# Fitting an antibody to the strands of ribosomal protein bL21c

A surface built largely from beta strands poses a mixed chemical problem. Greasy side chains lie beside charges and amides, and a binder must cover the former without leaving the latter short of water or hydrogen-bond partners. Here an antibody Fv faces such a site on large ribosomal subunit protein bL21c. All structures and outcomes are computed, so a prediction rather than an assay decides each verdict.

Target sequence: MLYAIIEADGKQMWIEPGKYYDVNYIPGEPGDYIQFNKVLVLRQENDIYVGKPCIQSIIIKAKILKHLKSKKITVFKIKPKKNSRKKQGHRQKLTRLLIEEFYNQI

Starting Fv: VH: QVQLVQSGAEVKKPGSSVKVSCKASGYTFTDSFMSWVRQAPGQGLEYLGYIYFSNDYANYNDKFKGRVTITADKSTSTAYMELSSLRSEDTAVYYCARPKGLFFGIGLAVWGQGTMVTVSS VL: DVVMTQSPLSLPVTLGQPASISCRSSQSLLDSYGNNWLYWFQQRPGQSPRRLIYKASNRDSGVPDRFSGSGSGTDFTLKISRVEAEDVGVYYCMQHFPSPATFGQGTKLEIK

Co-folded model of the target and the binder:
């Protein structure tokens, strides 16, 4: 079993090669490559490696597949001085990434 | 030590297909990548694509997309490259190659011995 | 695809003299973390390719220290400080980011 736990946008994510994941928007065009180097945990076969806090030798190679927006959610805002309620629609910008490989810098 | 042993040389007619095997010995590689590279006689190296064995994810060079299929059999530690609709310009030595050690990437650190595929009428 | 251009394509060298091979990429191979995704391979006559250098300047284990890699961004160099008879062969640079991986045309090193 090969997977990694990375930190992206302050959140931990379980990732595997050949699978796609939606993250907060990253500037770029579909087909562009990006990398992640905040790898917290790596498992290869029966071995588990844990960073202190990151594993410095591992880079995650990813490709931007497309940009999209999340499901619409309703956000309530209450203003302290007016004691009013304000309802807003919000859809967060996302980037779909294909995880291609975990690269060892050695 | 990991060694990559490829299938023997093949002679094929134009329009047919060929399937080259690459067996890893001395190591089970269910969590690894295997790449394929070819070299026409007297020519340089050309990357074909790779496979990740754990989930059979394959990535291909667009130049060969539609003609090349890369597969794997985890139970035998063997990767396969199949090239269809063969032409004379597909005459080449075909290599498998993989990363070194426990970490990943195409790397191309360990190479098979090569398989000569000759396409002639 | 990233185009990799090697120079020279043929390199006759006297034994014991230095050799230098240039590789240029059509786009920068330097990432935001300071890594250059550039590799060097040696192919001796009748043999499979052998990796010499990874990430532009790091020698693989078992590679003699007379081999060194340098450069950054789009311009890279492989140097052999003193050419030996066993160094005869073809040398390739390769980039590995973005996909697909692409190779230079090769530089054939020969002894005069």
């Amino acid at each position: 079993m090969l997977y990694a736990i990375i930190e992206a946008d302050g959140k931990q994510m379980w990732i595997e090669p050949g699978k796609y994941y939606d993250v907060n928007y990253i500037p770029g065009e579909p087909g562009d490559y990006i990398q992640f180097n905040k790898v917290l945990v790596l498992r290869q076969e029966n071995d588990i490696y844990v960073g202190k806090p990151c594993i410095q030798s591992i880079i995650i190679k990813a490709k931007i597949l497309k940009h999209l927006k999340s499901k619409k959610i309703t956000v309530f805002k209450i203003k302290p001085k007016k004691n009013s309620r304000k309802k807003q629609g919000h859809r967060q910008k996302l980037t779909r990434l294909l995880i291609e490989e975990f690269y060892n810098q050695i | 030590q990991v060694q990559l042993v490829q299938s023997g040389a093949e002679v094929k007619k134009p329009g047919s297909s060929v399937k080259v095997s690459c067996k890893a010995s001395g190591y089970t590689f269910t969590d690894s990548f295997m790449s394929w590279v070819r070299q026409a006689p007297g020519q340089g190296l050309e990357y074909l694509g790779y496979i990740y064995f754990s989930n059979d994810y394959a990535n291909y060079n667009d130049k060969f997309k539609g003609r090349v299929t890369i597969t794997a059999d985890k139970s035998t530690s063997t990767a396969y490259m199949e090239l269809s609709s063969l032409r004379s310009e597909d005459t080449a030595v075909y290599y498998c190659a993989r990363p070194k050690g426990l970490f990943f990437g195409i790397g191309l650190a360990v190479w098979g011995q090569g398989t000569m595929v000759t396409v002639s009428s | 695809d990233v185009v990799m251009t090697q120079s020279p394509l043929s390199l006759p060298v006297t034994l014991g003299q230095p050799a230098s091979i240039s590789c240029r990429s059509s786009q920068s191979l330097l990432d935001s973390y300071g890594n250059n995704w550039l590799y060097w391979f040696q192919q001796r006559p009748g043999q499979s390719p052998r990796r010499l250098i990874y990430k532009a300047s790091n020698r693989d284990s078992g590679v003699p220290d007379r081999f060194s890699g340098s450069g950054s961004g789009t311009d890279f160099t492989l140097k052999i400080s003193r050419v030996e008879a066993e160094d005869v062969g073809v040398y390739y640079c390769m980039q590995h980011f973005p996909s697909p991986a692409t190779f230079g045309q090769g530089t054939k090193l020969e002894i005069k």

Numbering is sequential along each chain, not by an antibody scheme. Binder residues are marked heavy or light, and all others belong to the target. Each round edits the parent, the best design so far, and only improvements carry forward.

## Heavy CDR3 and the light-chain loops

Round 1: what does heavy p.Gly105Trp + light p.Ser99Tyr do?

Prediction: The modelled interface deteriorates. In the parent, heavy Gly105 makes a backbone hydrogen bond with Phe102, while light Ser99 bonds to Tyr33, Lys61 and Glu100. Either new ring might crowd these bonds, but the variant has no reliable pose.

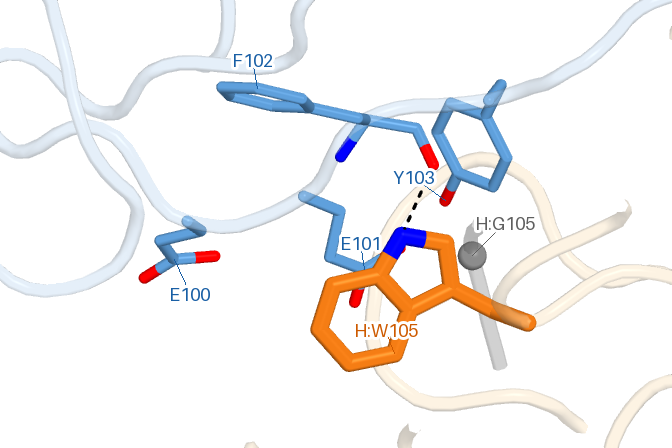
Heavy p.Gly105Trp near target Glu101, Phe102 and Tyr103, with the old residue gray, the new orange and the target blue. Each close-up shows one of several predicted models, with close polar atoms joined by dashes; the text follows the consensus of the predictions, so the two can differ.

Round 2: how does heavy p.Phe104Leu + light p.Tyr33Asn fare?

Prediction: The pair is expected to bind better and becomes the parent. Heavy Leu104 keeps the phenylalanine's contacts with Leu2 and Gln44 but loses Phe102. Light Asn33 trades packing on Gln35 for Ile59 and hydrogen-bonds to Asn37, a natural amide partner. Either edit could be responsible.

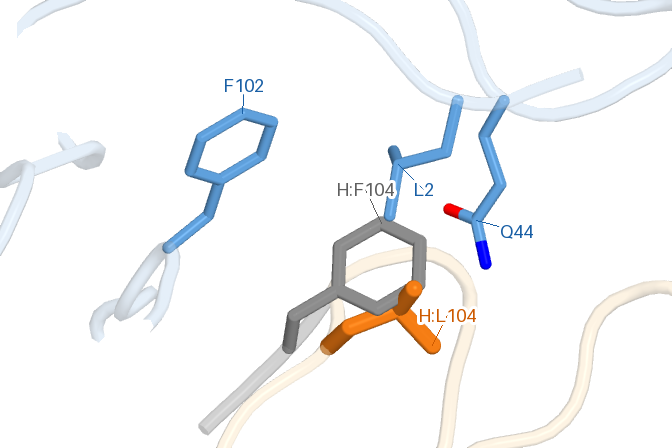
Heavy p.Phe104Leu beside target Leu2, Gln44 and Phe102.

Round 3: what follows from light p.Phe97Tyr + p.Pro98Arg?

Prediction: The modelled interface deteriorates sharply. Both original residues rest against target Tyr33, with light Phe97 also reaching Gln35 and Lys61. Added polarity or a looser loop might spoil that packing, though no dependable pose emerges.

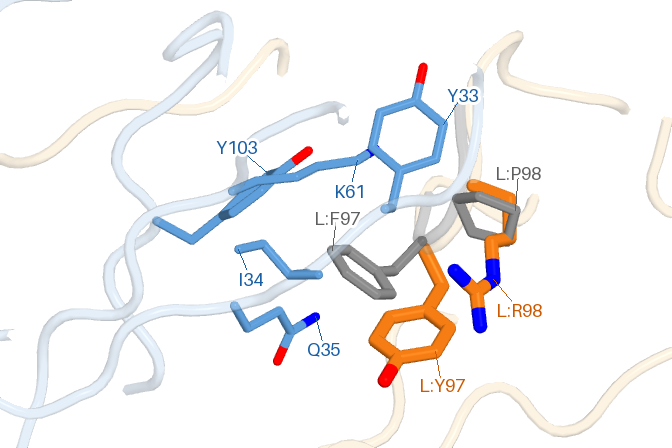
Light p.Phe97Tyr + p.Pro98Arg near target Tyr33, Gln35 and Lys61.

## Heavy CDR2 and the target's C-terminal stretch

Round 4: what happens with heavy p.Tyr57Leu?

Prediction: This edit is predicted to impair binding severely. The tyrosine lies against Pro17, Gly18 and Glu100, whereas the leucine variant cannot be placed confidently. A branched side chain may be a poor substitute for that flat ring.

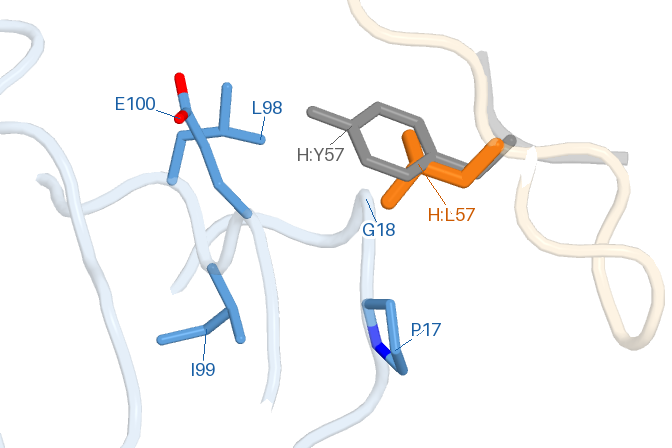
Heavy p.Tyr57Leu, laid onto the parent's pose, near target Pro17, Gly18 and Glu100.

Round 5: what about heavy p.Ser54Met + p.Gly105Lys?

Prediction: The variant is expected to bind far worse. In this parent, heavy Ser54 grazes Leu2, and heavy Gly105 grazes Glu101 and Phe102. Slight contact need not mean spare room, but without a reliable pose, crowding remains a guess.

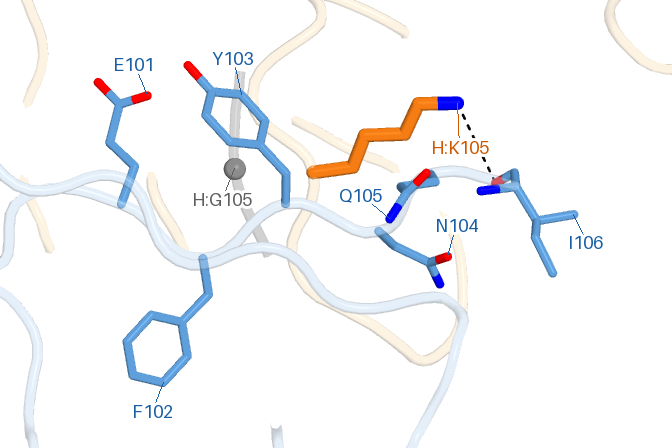
Heavy p.Gly105Lys beside target residues Glu101 through Ile106.

Round 6: how does the framework edit light p.Tyr54Trp compare?

Prediction: The modelled interface deteriorates. The larger ring keeps target Ile106 and adds Gln105. Elsewhere, heavy Leu104 gains a backbone bond with Asn104 while heavy Ile106 loses its bond to Glu101. This exchange does not clearly explain the decline.

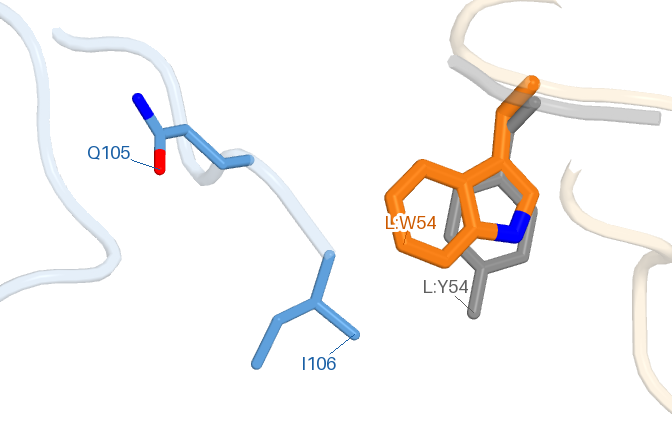
Light p.Tyr54Trp beside target Gln105 and Ile106.

Round 7: what comes of heavy p.Tyr57Phe + light p.His96Tyr?

Prediction: Computed binding is much worse, with no trustworthy pose. Heavy Tyr57, which covers Pro17, Gly18 and Glu100, loses only its hydroxyl. Light His96, which packs and hydrogen-bonds with Tyr103, becomes bulkier. The two effects cannot be separated.

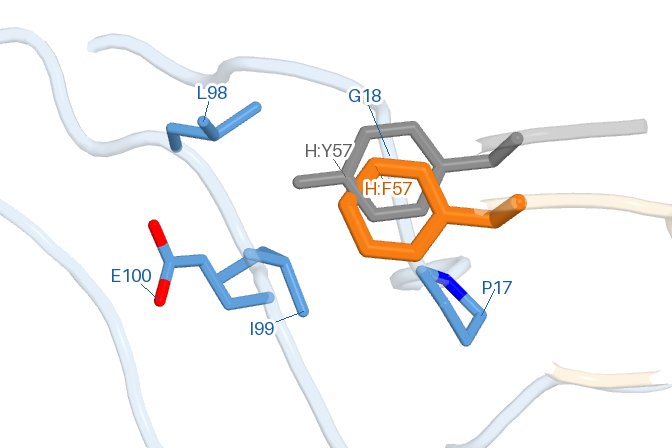
Heavy p.Tyr57Phe near target Pro17, Gly18 and Glu100.

## The heavy-chain loops around Glu45 and Asn104

Round 8: what does heavy p.Phe29Tyr + p.Phe103Trp change?

Prediction: The modelled interface improves, and both edits carry forward. Heavy Phe29 has no steady contact, but the tyrosine meets Gln44 and Glu45 and hydrogen-bonds to Asp47. Heavy Thr30 and heavy Asp31 gain backbone bonds to Glu45. Heavy Trp103 packs against Asn104, as phenylalanine does. A hydroxyl plausibly suits the acidic patch, though neither edit is tested alone.

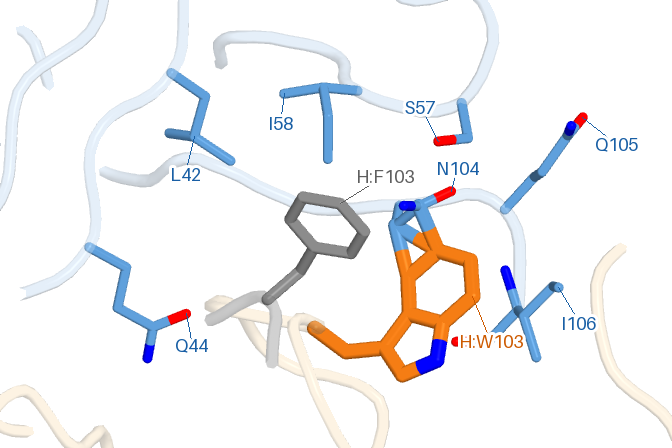
Heavy p.Phe103Trp near target Ile58, Asn104 and Gln105.

Round 9: where does heavy p.Asn55Ser + p.Trp103Tyr lead?

Prediction: The pair is predicted to impair binding greatly. Heavy Tyr103 still meets Asn104, but heavy Ser55, perhaps too short, loses the asparagine's bond to the Pro17 backbone. Bonds to the Glu45 and Glu100 backbones also disappear.

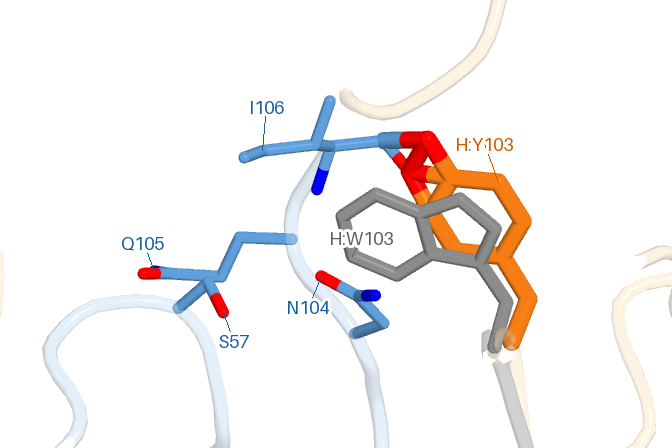
Heavy p.Trp103Tyr near target Ser57, Asn104 and Gln105.

Round 10: what is the effect of heavy p.Tyr29Ser + light p.Pro98Gly?

Prediction: The design is expected to bind far worse. Heavy Ser29 bonds to Glu45 but gives up Gln44 and Asp47, and its neighbors lose bonds to Glu45. Light Gly98 only brushes target Tyr33, where proline packs. Both losses may contribute.

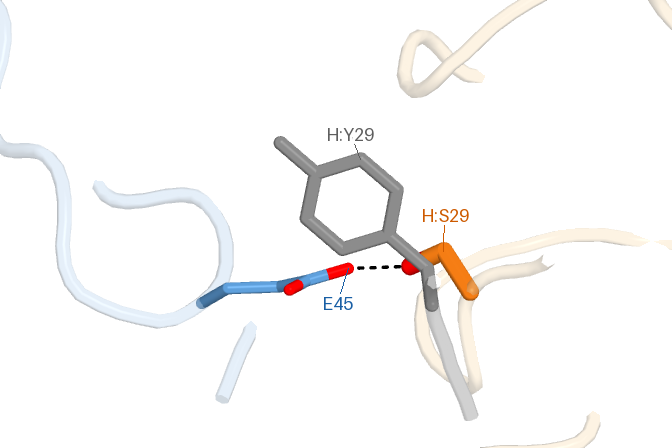
Heavy p.Tyr29Ser beside target Glu45, with the parent laid onto the new pose.

Round 11: how does heavy p.Ser54Asn + p.Tyr57Asn fare?

Prediction: The modelled interface deteriorates badly, leaving the pose uncertain. Heavy Ser54 hardly reaches Leu2 in the parent, while heavy Tyr57 covers Pro17, Gly18 and Glu100. Losing the tyrosine is a plausible cause, as in round 4, but is not isolated here.

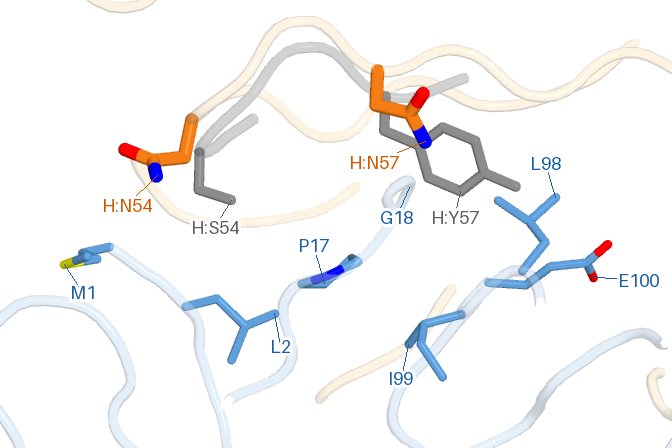
Heavy p.Ser54Asn + p.Tyr57Asn near target Leu2, Pro17, Gly18 and Glu100.

## Heavy CDR3 and light CDR1

Round 12: what does heavy p.Ile106Ser do?

Prediction: It is expected to impair binding. Isoleucine packs against Glu101 and bonds to it through its own backbone, while serine merely skims Tyr103 and Asn104. The larger side chain may hold that backbone in position.

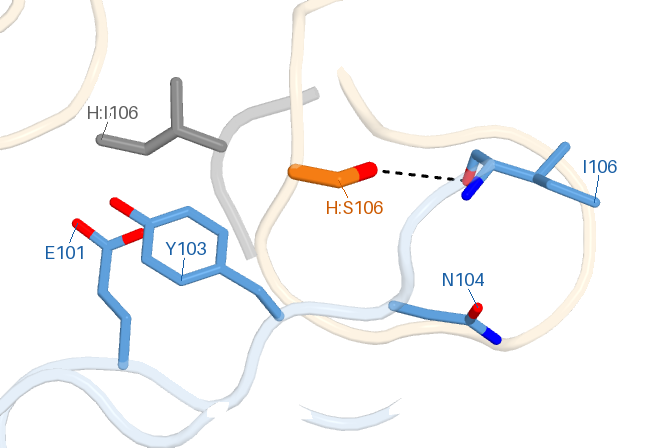
Heavy p.Ile106Ser near target Glu101, Tyr103 and Asn104.

Round 13: what happens with heavy p.Leu102Arg?

Prediction: The variant is predicted to bind better and becomes the parent. Leucine simply rests against Tyr49. Arginine hydrogen-bonds to it, forms a salt bridge with Asp47 and adds a backbone bond to Gln44. A long, positive side chain appears to suit this acidic spot. Nearby, heavy Leu104 leaves Leu2 and gains Ile58 and a backbone bond with Asn104.

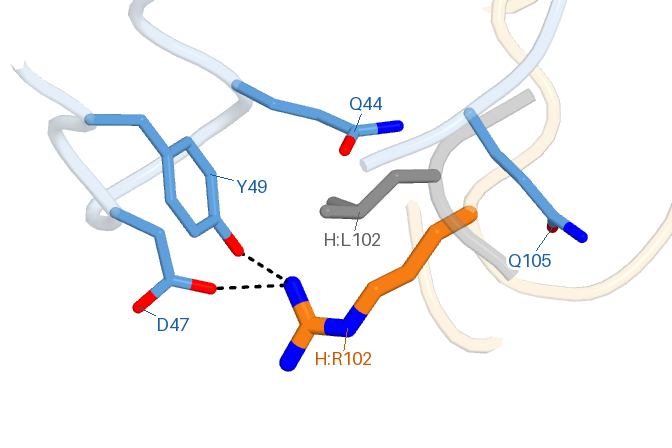
Heavy p.Leu102Arg beside target Gln44, Asp47 and Tyr49.

Round 14: what about heavy p.Trp103Phe + p.Leu104Phe?

Prediction: With both starting phenylalanines restored, the modelled interface deteriorates. Heavy Phe103 trades target Tyr103 for Ile106. Heavy Phe104 keeps its backbone bond with Asn104 but swaps Leu42 and Ile58 for Leu2. Leucine may fit that aliphatic pair better, although either edit could matter.

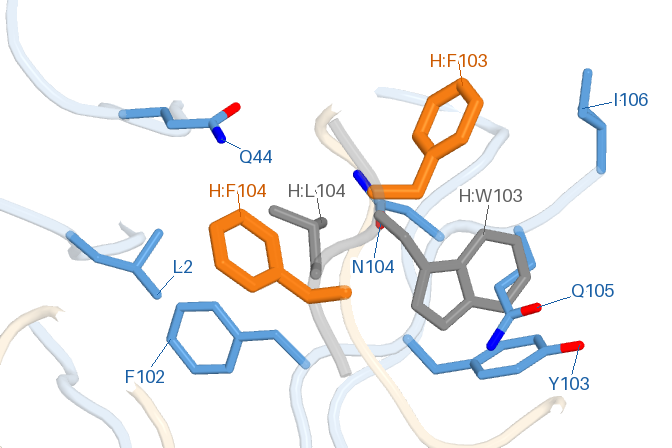
Heavy p.Trp103Phe + p.Leu104Phe near target Leu2, Phe102, Tyr103 and Asn104.

Round 15: how does light p.Trp37Met + p.Pro98Ile compare?

Prediction: It is expected to bind worse. Light Trp37 spans Ile59, Lys61 and Tyr103, whereas methionine reaches only Tyr103. Light Ile98 keeps the proline's contact with target Tyr33, but light Phe97 loses both that residue and Lys61. Reduced aromatic coverage may be the cost.

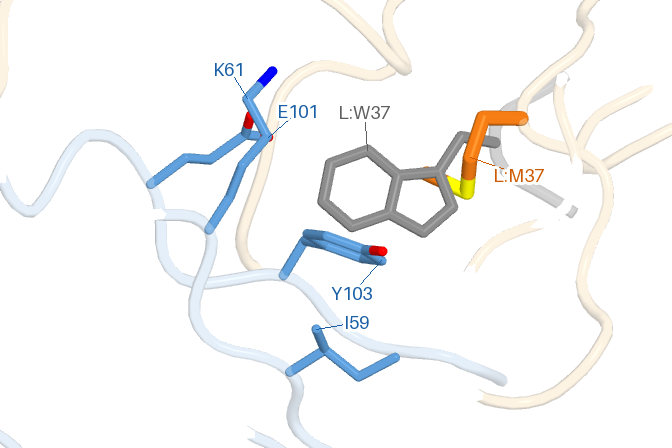
Light p.Trp37Met beside target Ile59, Lys61 and Tyr103.

Round 16: what follows from heavy p.Gly105Ala?

Prediction: One methyl group is predicted to impair binding severely. The backbone bond with Phe102 disappears, and alanine only grazes Phe102 and Asn104. Heavy Trp103 and heavy Leu104 lose packing too. The loop probably needs glycine's small size or backbone freedom.

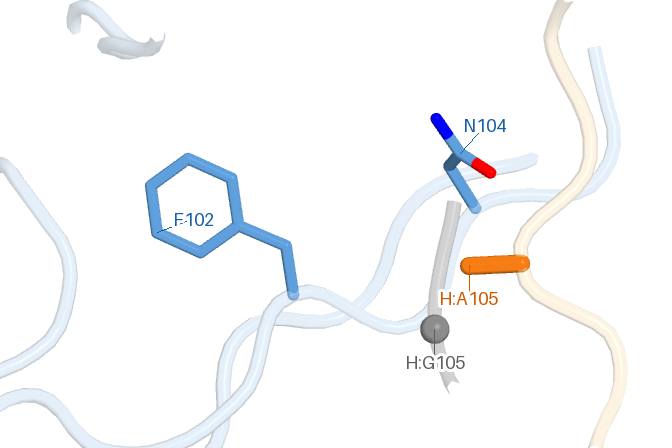
Heavy p.Gly105Ala near target Phe102 and Asn104, with the parent laid onto the new pose.

Round 17: what comes of heavy p.Trp103Leu + light p.Ser32Ile?

Prediction: The modelled interface deteriorates steeply. Heavy Leu103 keeps Asn104 and gains target Ile106, but loses Tyr103 and Gln105. Light Ile32 retains a backbone bond to Gln35 while replacing serine's side-chain bonds to Gln35 and Asn37 with packing. Hydrocarbon may suit those amides poorly, and the missing ring may also count.

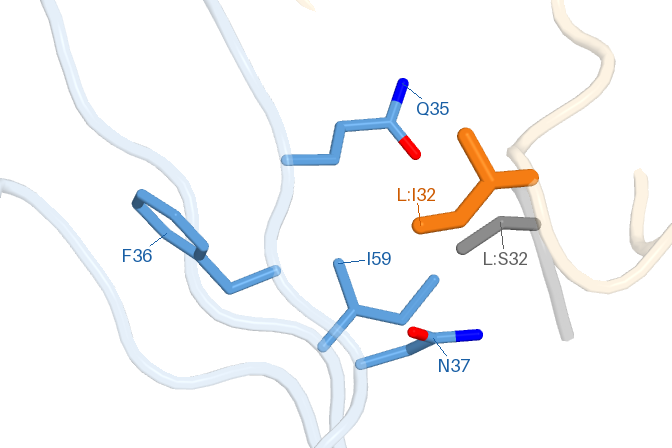
Light p.Ser32Ile beside target Gln35 and Asn37.

## The whole interface

The best design comes from round 13 and is predicted to bind far better than the start. It carries heavy p.Phe29Tyr + p.Leu102Arg + p.Phe103Trp + p.Phe104Leu and light p.Tyr33Asn.

Its sequence: VH: QVQLVQSGAEVKKPGSSVKVSCKASGYTYTDSFMSWVRQAPGQGLEYLGYIYFSNDYANYNDKFKGRVTITADKSTSTAYMELSSLRSEDTAVYYCARPKGRWLGIGLAVWGQGTMVTVSS VL: DVVMTQSPLSLPVTLGQPASISCRSSQSLLDSNGNNWLYWFQQRPGQSPRRLIYKASNRDSGVPDRFSGSGSGTDFTLKISRVEAEDVGVYYCMQHFPSPATFGQGTKLEIK

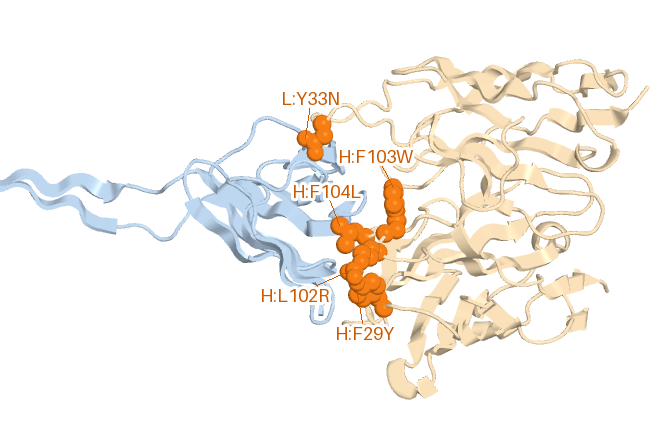
The final complex, with the target pale blue, the binder pale orange and side chains that differ from the start as orange spheres.

For this target, the predictions favor a heavy CDR3 whose backbone hydrogen-bonds along the stretch from Glu101 to Asn104. Single edits support glycine at heavy 105, isoleucine at heavy 106 and arginine at heavy 102, facing Asp47. They also favor tyrosine over leucine at heavy 57, against Gly18 and Glu100.

Paired edits give less certain support to heavy Tyr29 near Asp47, a broad ring at heavy 103, and heavy Leu104 against Leu42 and Ile58. The same caution applies to the small hydrogen-bonding residues at heavy 55, light 32 and light 33, and to the ring packing of light Trp37, light Phe97 and light Pro98.

The predictions disfavor adding a side chain at heavy 105, replacing heavy Tyr57, enlarging light Tyr54 or trimming heavy Ile106 to serine.